The target is a bacterial DUF1330 domain-containing protein.

Target sequence: MTPTSLRTTSLTTESLIAAAASIPPGAPFVMLNMLRYRERAEYPAGSGTSLAPCTGREAYQRGYVATFVELAAGVDIGVEWFGSVLATLVSPPDERWDEFVLVRYPSYAAFRAIVESERYEREAAPHRLASLVDWRLLATAKLAQP

Starting binder sequence: DDLDRMSYDELWDLYFELIMAILFIGGELHEDAENGDPERRERLEERARELKVLAAEVYAAIKRRQ

Predicted starting complex, target first:
Amino acid sequence: MTPTSLRTTSLTTESLIAAAASIPPGAPFVMLNMLRYRERAEYPAGSGTSLAPCTGREAYQRGYVATFVELAAGVDIGVEWFGSVLATLVSPPDERWDEFVLVRYPSYAAFRAIVESERYEREAAPHRLASLVDWRLLATAKLAQP
Amino acid sequence: DDLDRMSYDELWDLYFELIMAILFIGGELHEDAENGDPERRERLEERARELKVLAAEVYAAIKRRQ
């Protein structure tokens, strides 16, 4: 019964603070999002933010992404790659992903300003929690090509 | 008019397509910054503005259905 407890969709204050030490301040960076959707979106009873019954992928796109883009208005964000996983060739037995996306942010501070906002927690995070079984969020720097 | 004739699901699909297109243009604009092609940059920025206007109209249509 350990594999389910290794899955997470949590973005914690501790992780956000700790990552600041490793991300050059003021520099653009690329965030790797790995996404595993629920078959059906699951909103807790009494949630102030929800959608009509839908799939996890629909909740992610219609709830989370739509809201995130509103919160990120005026921030210089771009998508560098959006991919659907065709097959898993190597992974731990219980690790599966549906889609991944590479998102460029203008700085780590810009990313934090969005995800640490009251509106994100109230309006976006419920959709993330309802839509995803598992999630990875990894900040990267594009390596120079010779 | 044409938006009022689309279903709820069709409107959401269109909205997501528009959002993704806008975000991909954002990536292209960032990559183009060093090459200094002002005409291409202006075309991308104009396209992004047009898509944002349409996205706002689509979003408004979605909200009218709720």

All structures and binding changes here come from computational predictions, not measurements.

## Trial 1: L23V

Consider L23V, which is predicted to weaken binding greatly. In the binder's first helix, L23 rests against target I77 and V79 and shares a backbone-to-backbone hydrogen bond with V79. Valine keeps only the V79 packing, and binder W12 also loses contact with target A66. The shorter side chain, branched close to the backbone, probably cannot fill the same space. The starting design remains the parent sequence, on which the next mutation is made.

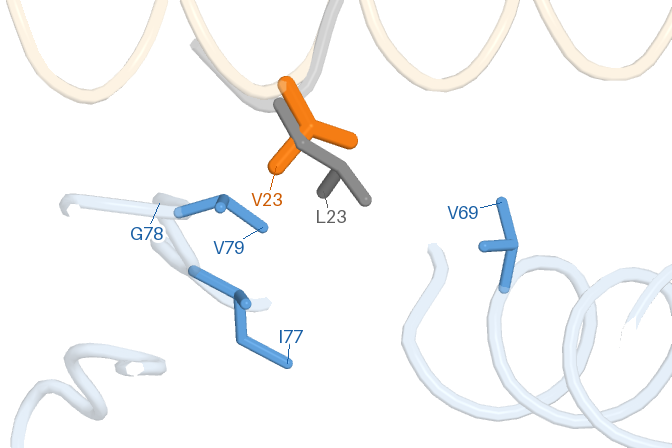
L23V, with the old side chain in gray, the new one in orange, and target V69, I77, G78 and V79 in blue. These views use one predicted model apiece and draw its polar contacts as dashes; the text counts only contacts that most of the models share.

## Trial 2: G26N

Binding-wise, the G26N variant is predicted to be improved. This first-helix glycine only grazes target I77 and G78. Asparagine hydrogen-bonds to the backbone of target I77, while its own backbone bonds to target R104. The gain plausibly comes from giving exposed target backbone a polar partner. G26N joins the parent sequence.

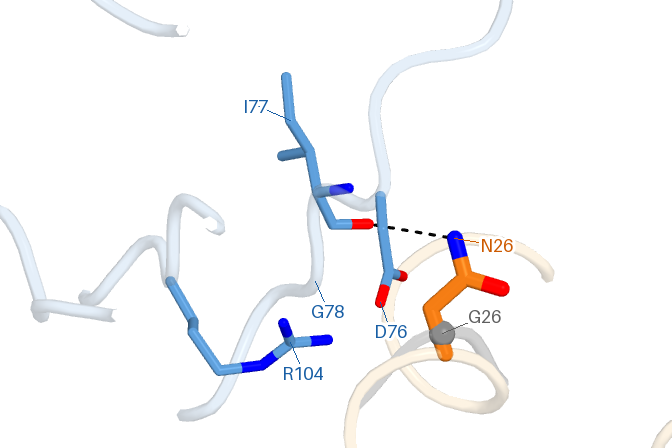
G26N beside target D76, I77, G78 and R104.

## Trial 3: H30F

If H30F is applied to the binder, binding is expected to stay flat. H30, further along the first helix, lies against target R104. Phenylalanine keeps that contact and also reaches target P28, but the added nonpolar contact brings no evident benefit. The parent sequence keeps H30.

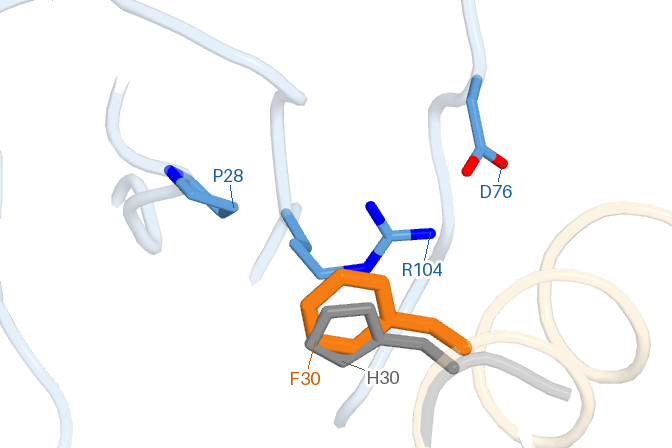
H30F with target P28, D76 and R104.

## Trial 4: G27S

Consider G27S, which improves predicted binding. G27 in the first helix makes only glancing contact with target G78, V79 and R104. Serine adds a hydrogen bond to the backbone of target V79, suggesting that a small hydroxyl group suits this close approach to the target's strand. Elsewhere, binder L23 gains contact with target G78, while binder I19 loses contact with target V69. G27S is carried forward alongside G26N.

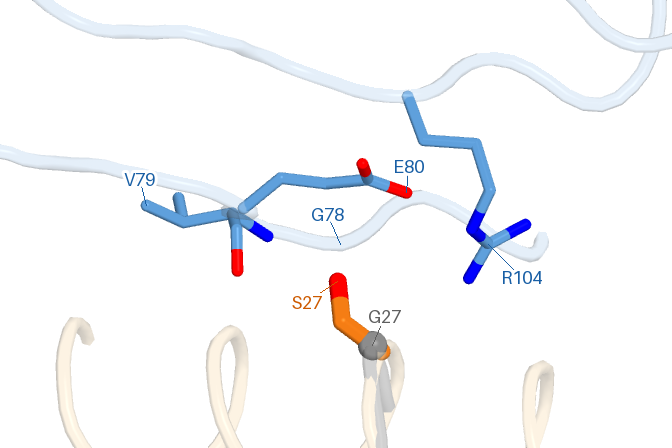
G27S next to target G78, V79, E80 and R104.

## Trial 5: Y15W

Binding-wise, the Y15W variant is modelled as improved. The first-helix tyrosine hardly reaches target A66, whereas tryptophan settles against both V65 and A66 on the target's helix. Its larger ring system likely covers these nonpolar side chains more fully. The parent sequence now carries Y15W as well.

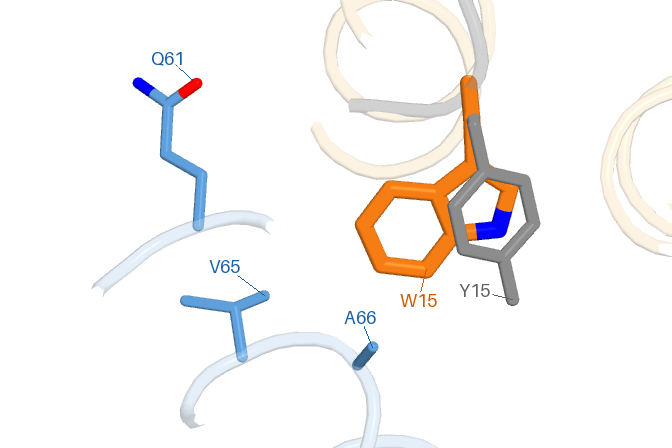
Y15W with target Q61, V65 and A66.

## Trial 6: L51D

If L51D is applied, predicted binding stays about level. Neither leucine nor aspartate at this second-helix position makes lasting contact with the target, which may explain why adding a charge matters so little. Binder W15 picks up a contact with target V69, without a clear benefit. The mutation is not kept.

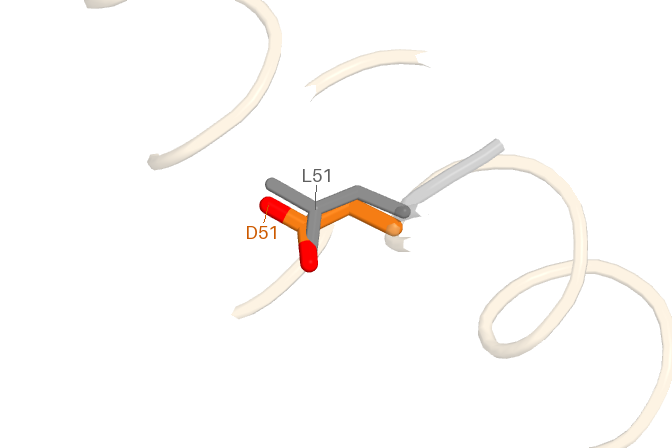
L51D, with no target residue near enough to show.

## Trial 7: Y8Q

Consider Y8Q, which tends to leave computed binding alone. Y8, early in the first helix, only brushes target R62, and glutamine has no persistent target contact. The aromatic ring apparently contributes little to the interface. Y8 stays in the parent sequence.

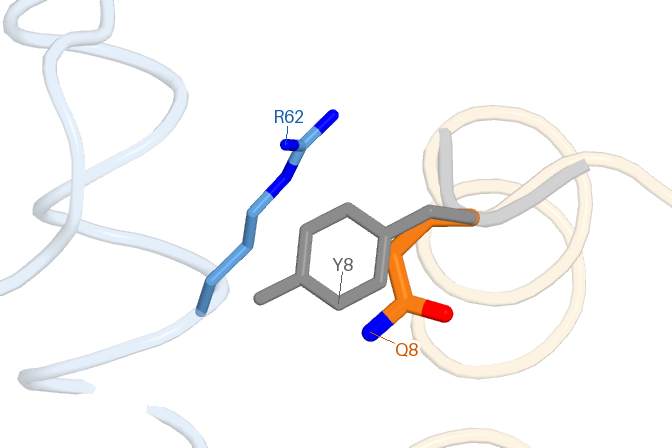
Y8Q near target R62.

## Trial 8: R40Y

Binding-wise, the R40Y variant is essentially unchanged in the prediction. The mutation trades a positive charge for an aromatic ring on the second helix, but neither side chain engages the target consistently. R40 is retained.

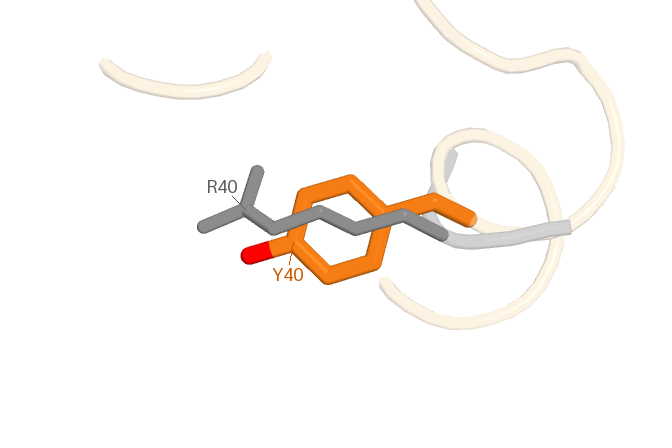
R40Y, with no target residue within drawing range.

## Trial 9: L23F

If L23F is applied to the binder, binding is predicted to hold steady. Phenylalanine preserves leucine's contacts with target I77, G78 and V79, including the backbone hydrogen bond, and extends to target V69. The site seems to have room for a larger hydrophobic side chain without rewarding the extra bulk. The parent sequence keeps L23.

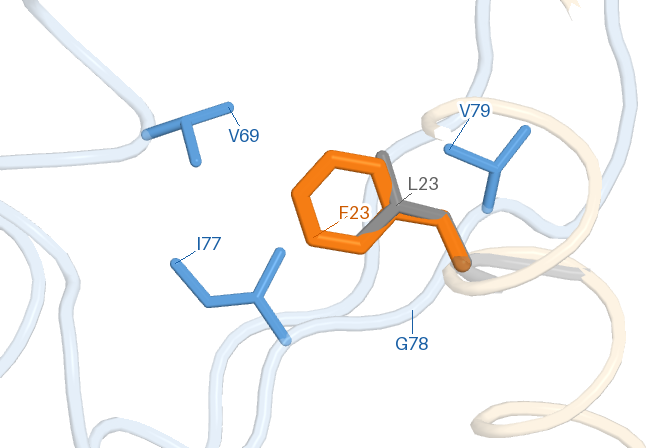
L23F among target V69, I77, G78 and V79.

## Trial 10: W12D

Consider W12D, which sharply worsens predicted binding. W12 on the first helix lies across R62 and A66 of the target's helix. Aspartate still touches target R62 and forms a salt bridge with it, but loses A66. A charge pair, probably exposed to water, appears to be a poor substitute for the broad surface that tryptophan covers. W12 stays.

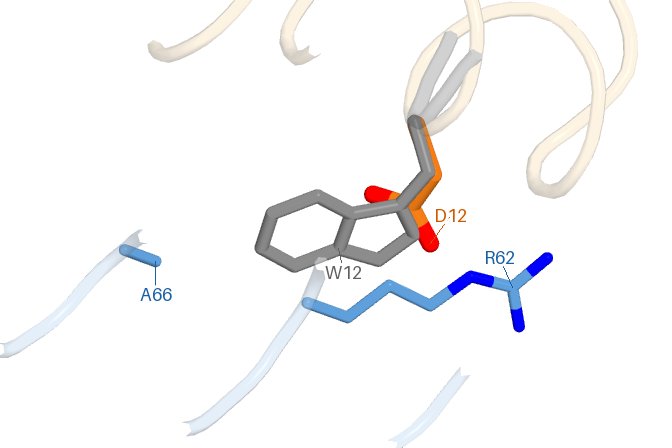
W12D beside target R62 and A66.

## Trial 11: L23I

Binding-wise, the L23I variant is predicted to be impaired. Isoleucine keeps the packing with target I77, G78 and V79 and the backbone hydrogen bond, so the contacts do not explain the loss. Like valine, however, it branches at the beta carbon, whereas leucine and phenylalanine do not. That shape may fit this helical position less well, with valine suffering more because it is also smaller. L23 is retained.

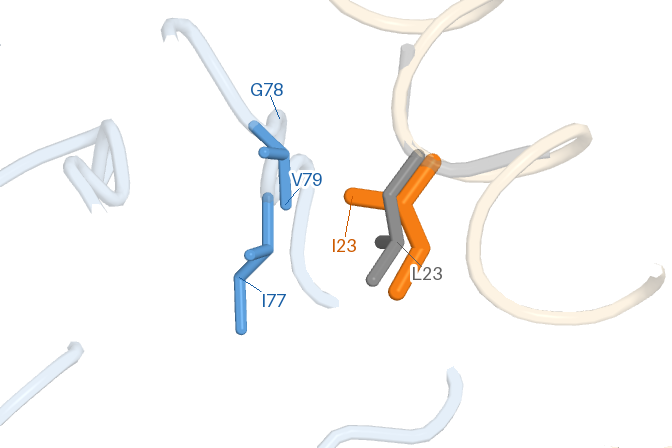
L23I with target I77, G78 and V79.

## Trial 12: E45Q

If E45Q is applied, modelled binding stays flat. The mutation removes a negative charge from the second helix, where neither residue has a stable target partner. Binder W15 gains contact with target V69, as it does with L51D, and again no advantage follows. E45Q is not carried forward.

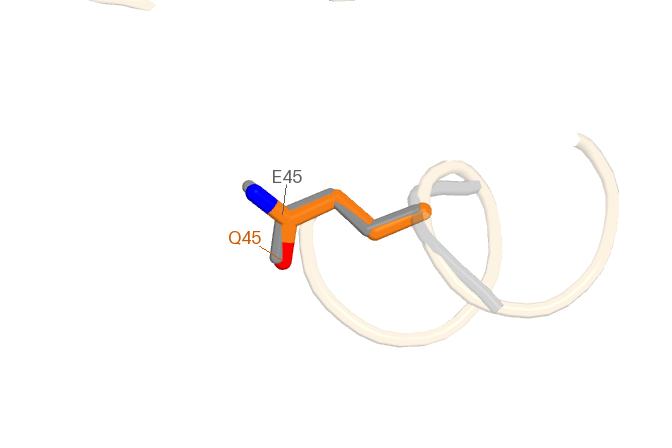
E45Q, with no target residue close enough to appear.

## Trial 13: Y8W

Consider Y8W, which is expected to leave binding much as it is. Tryptophan skims target R62 just as tyrosine does. Taken with Y8Q, this suggests that binder position 8 is too peripheral for side-chain size to matter much. The parent sequence is unchanged.

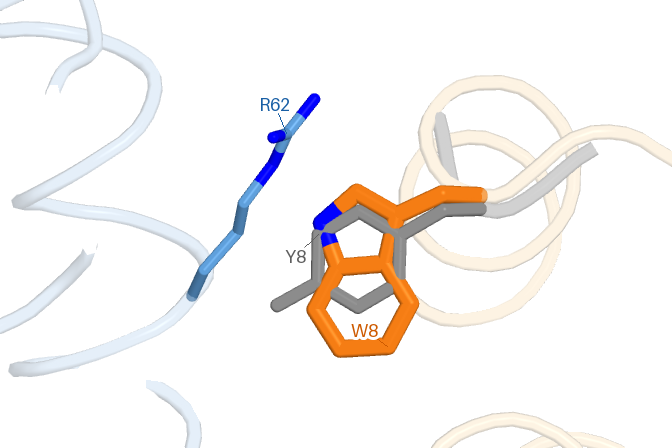
Y8W near target R62.

## Trial 14: H30F

Binding-wise, H30F, now made on a parent sequence that includes G27S and Y15W, is again predicted to be neutral. As before, phenylalanine adds target P28 to histidine's contact with target R104. The intervening mutations do not seem to make that contact more valuable, and H30 stays.

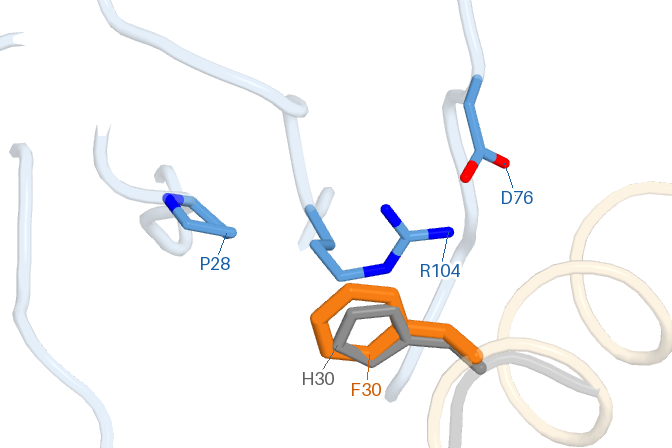
H30F beside target P28, D76 and R104.

## Trial 15: L14F

If L14F is applied to the binder, computed binding hardly moves. Although position 14 adjoins W15 in the first helix, neither leucine nor phenylalanine holds a target contact there. Consecutive helical residues point about 100 degrees apart, so the added ring probably faces away from the interface. L14 is kept.

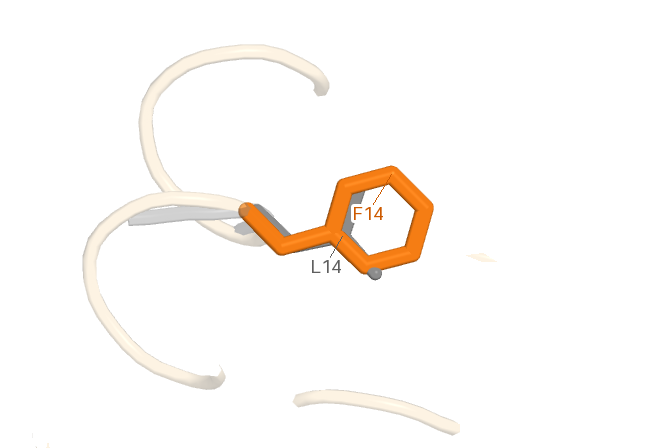
L14F, with no target residue near enough to draw.

## Trial 16: D9G

Consider D9G, which has little effect on predicted binding. D9 in the first helix forms a salt bridge with target R62 but also sits near the negatively charged target E58. Glycine removes both interactions and leaves only faint contact with R62. The lost attraction and relieved repulsion may offset each other, or both may be weak. D9 remains.

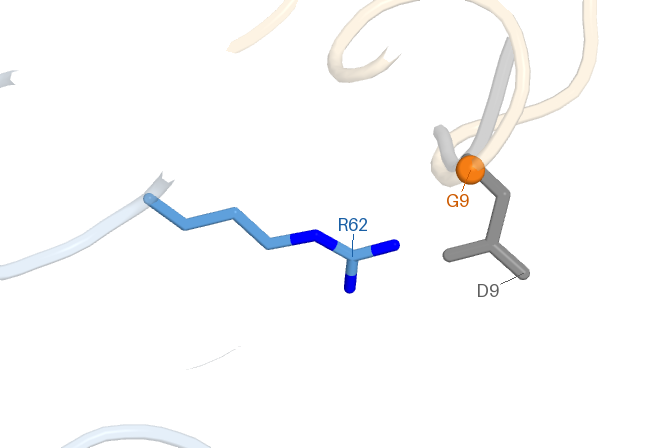
D9G next to target R62.

## Trial 17: S27D

Binding-wise, the S27D variant is modelled as about equal to the parent sequence. Aspartate gives up serine's hydrogen bond to the target V79 backbone, instead pressing against target G78, V79 and E80 and forming a salt bridge with target R104. It also brings its negative charge close to that of E80, and binder L23 loses contact with target G78. These gains and losses plausibly cancel, and S27 is retained.

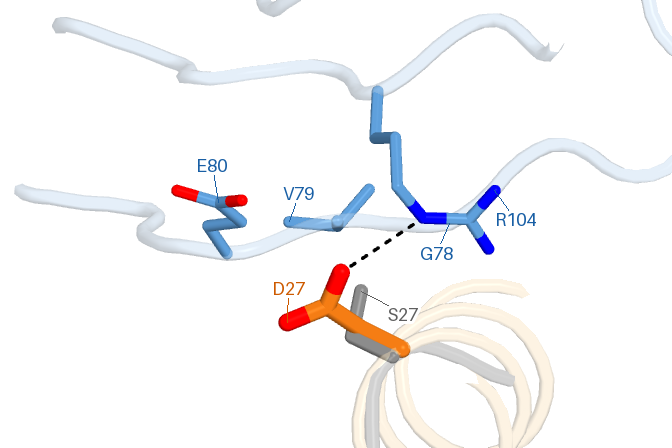
S27D with target G78, V79, E80 and R104.

## The final design and what the target favors

The best design combines Y15W, G26N and G27S. It is predicted to bind far better than the starting design, and its interface is modelled with confidence.

Final binder sequence: DDLDRMSYDELWDLWFELIMAILFINSELHEDAENGDPERRERLEERARELKVLAAEVYAAIKRRQ

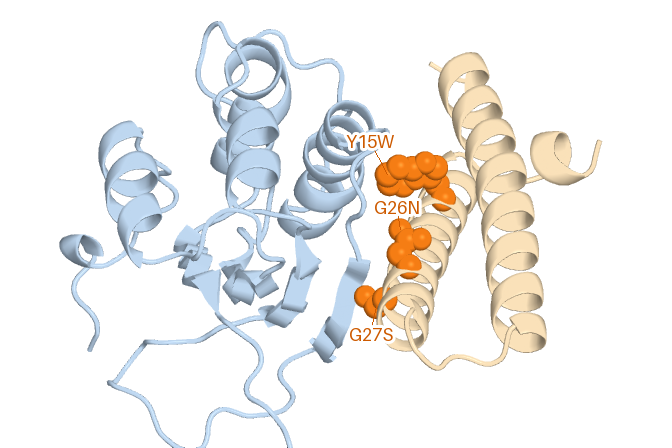
The final complex, with the target in pale blue, the binder in pale orange, and the side chains changed by Y15W, G26N and G27S as orange spheres.

The predictions favor a binder whose first helix presents a broad hydrophobic face. Against the target's helix, they favor tryptophan at binder positions 12 and 15, covering target R62, V65 and A66. At position 23, leucine or phenylalanine suits target I77, G78 and V79. Binder F16, M20 and F24 extend this face around target F82, and binder I19 touches target V69 again in the final model, though these four positions are untested. Also untested are the hydrogen bond from binder Y59 to target E70 and the salt bridge from binder E31 to target K142.

At binder positions 26 and 27, the predictions favor compact polar side chains over glycine. Asparagine and serine bond to the backbones of target I77 and V79, respectively, and aspartate does about as well at 27.

The changes to avoid, on these predictions, are beta-branched residues at position 23 and trading the W12 ring for aspartate, even with a salt bridge in return. The mutations tried at binder positions 8, 9, 14, 30, 40, 45 and 51 make little predicted difference to binding.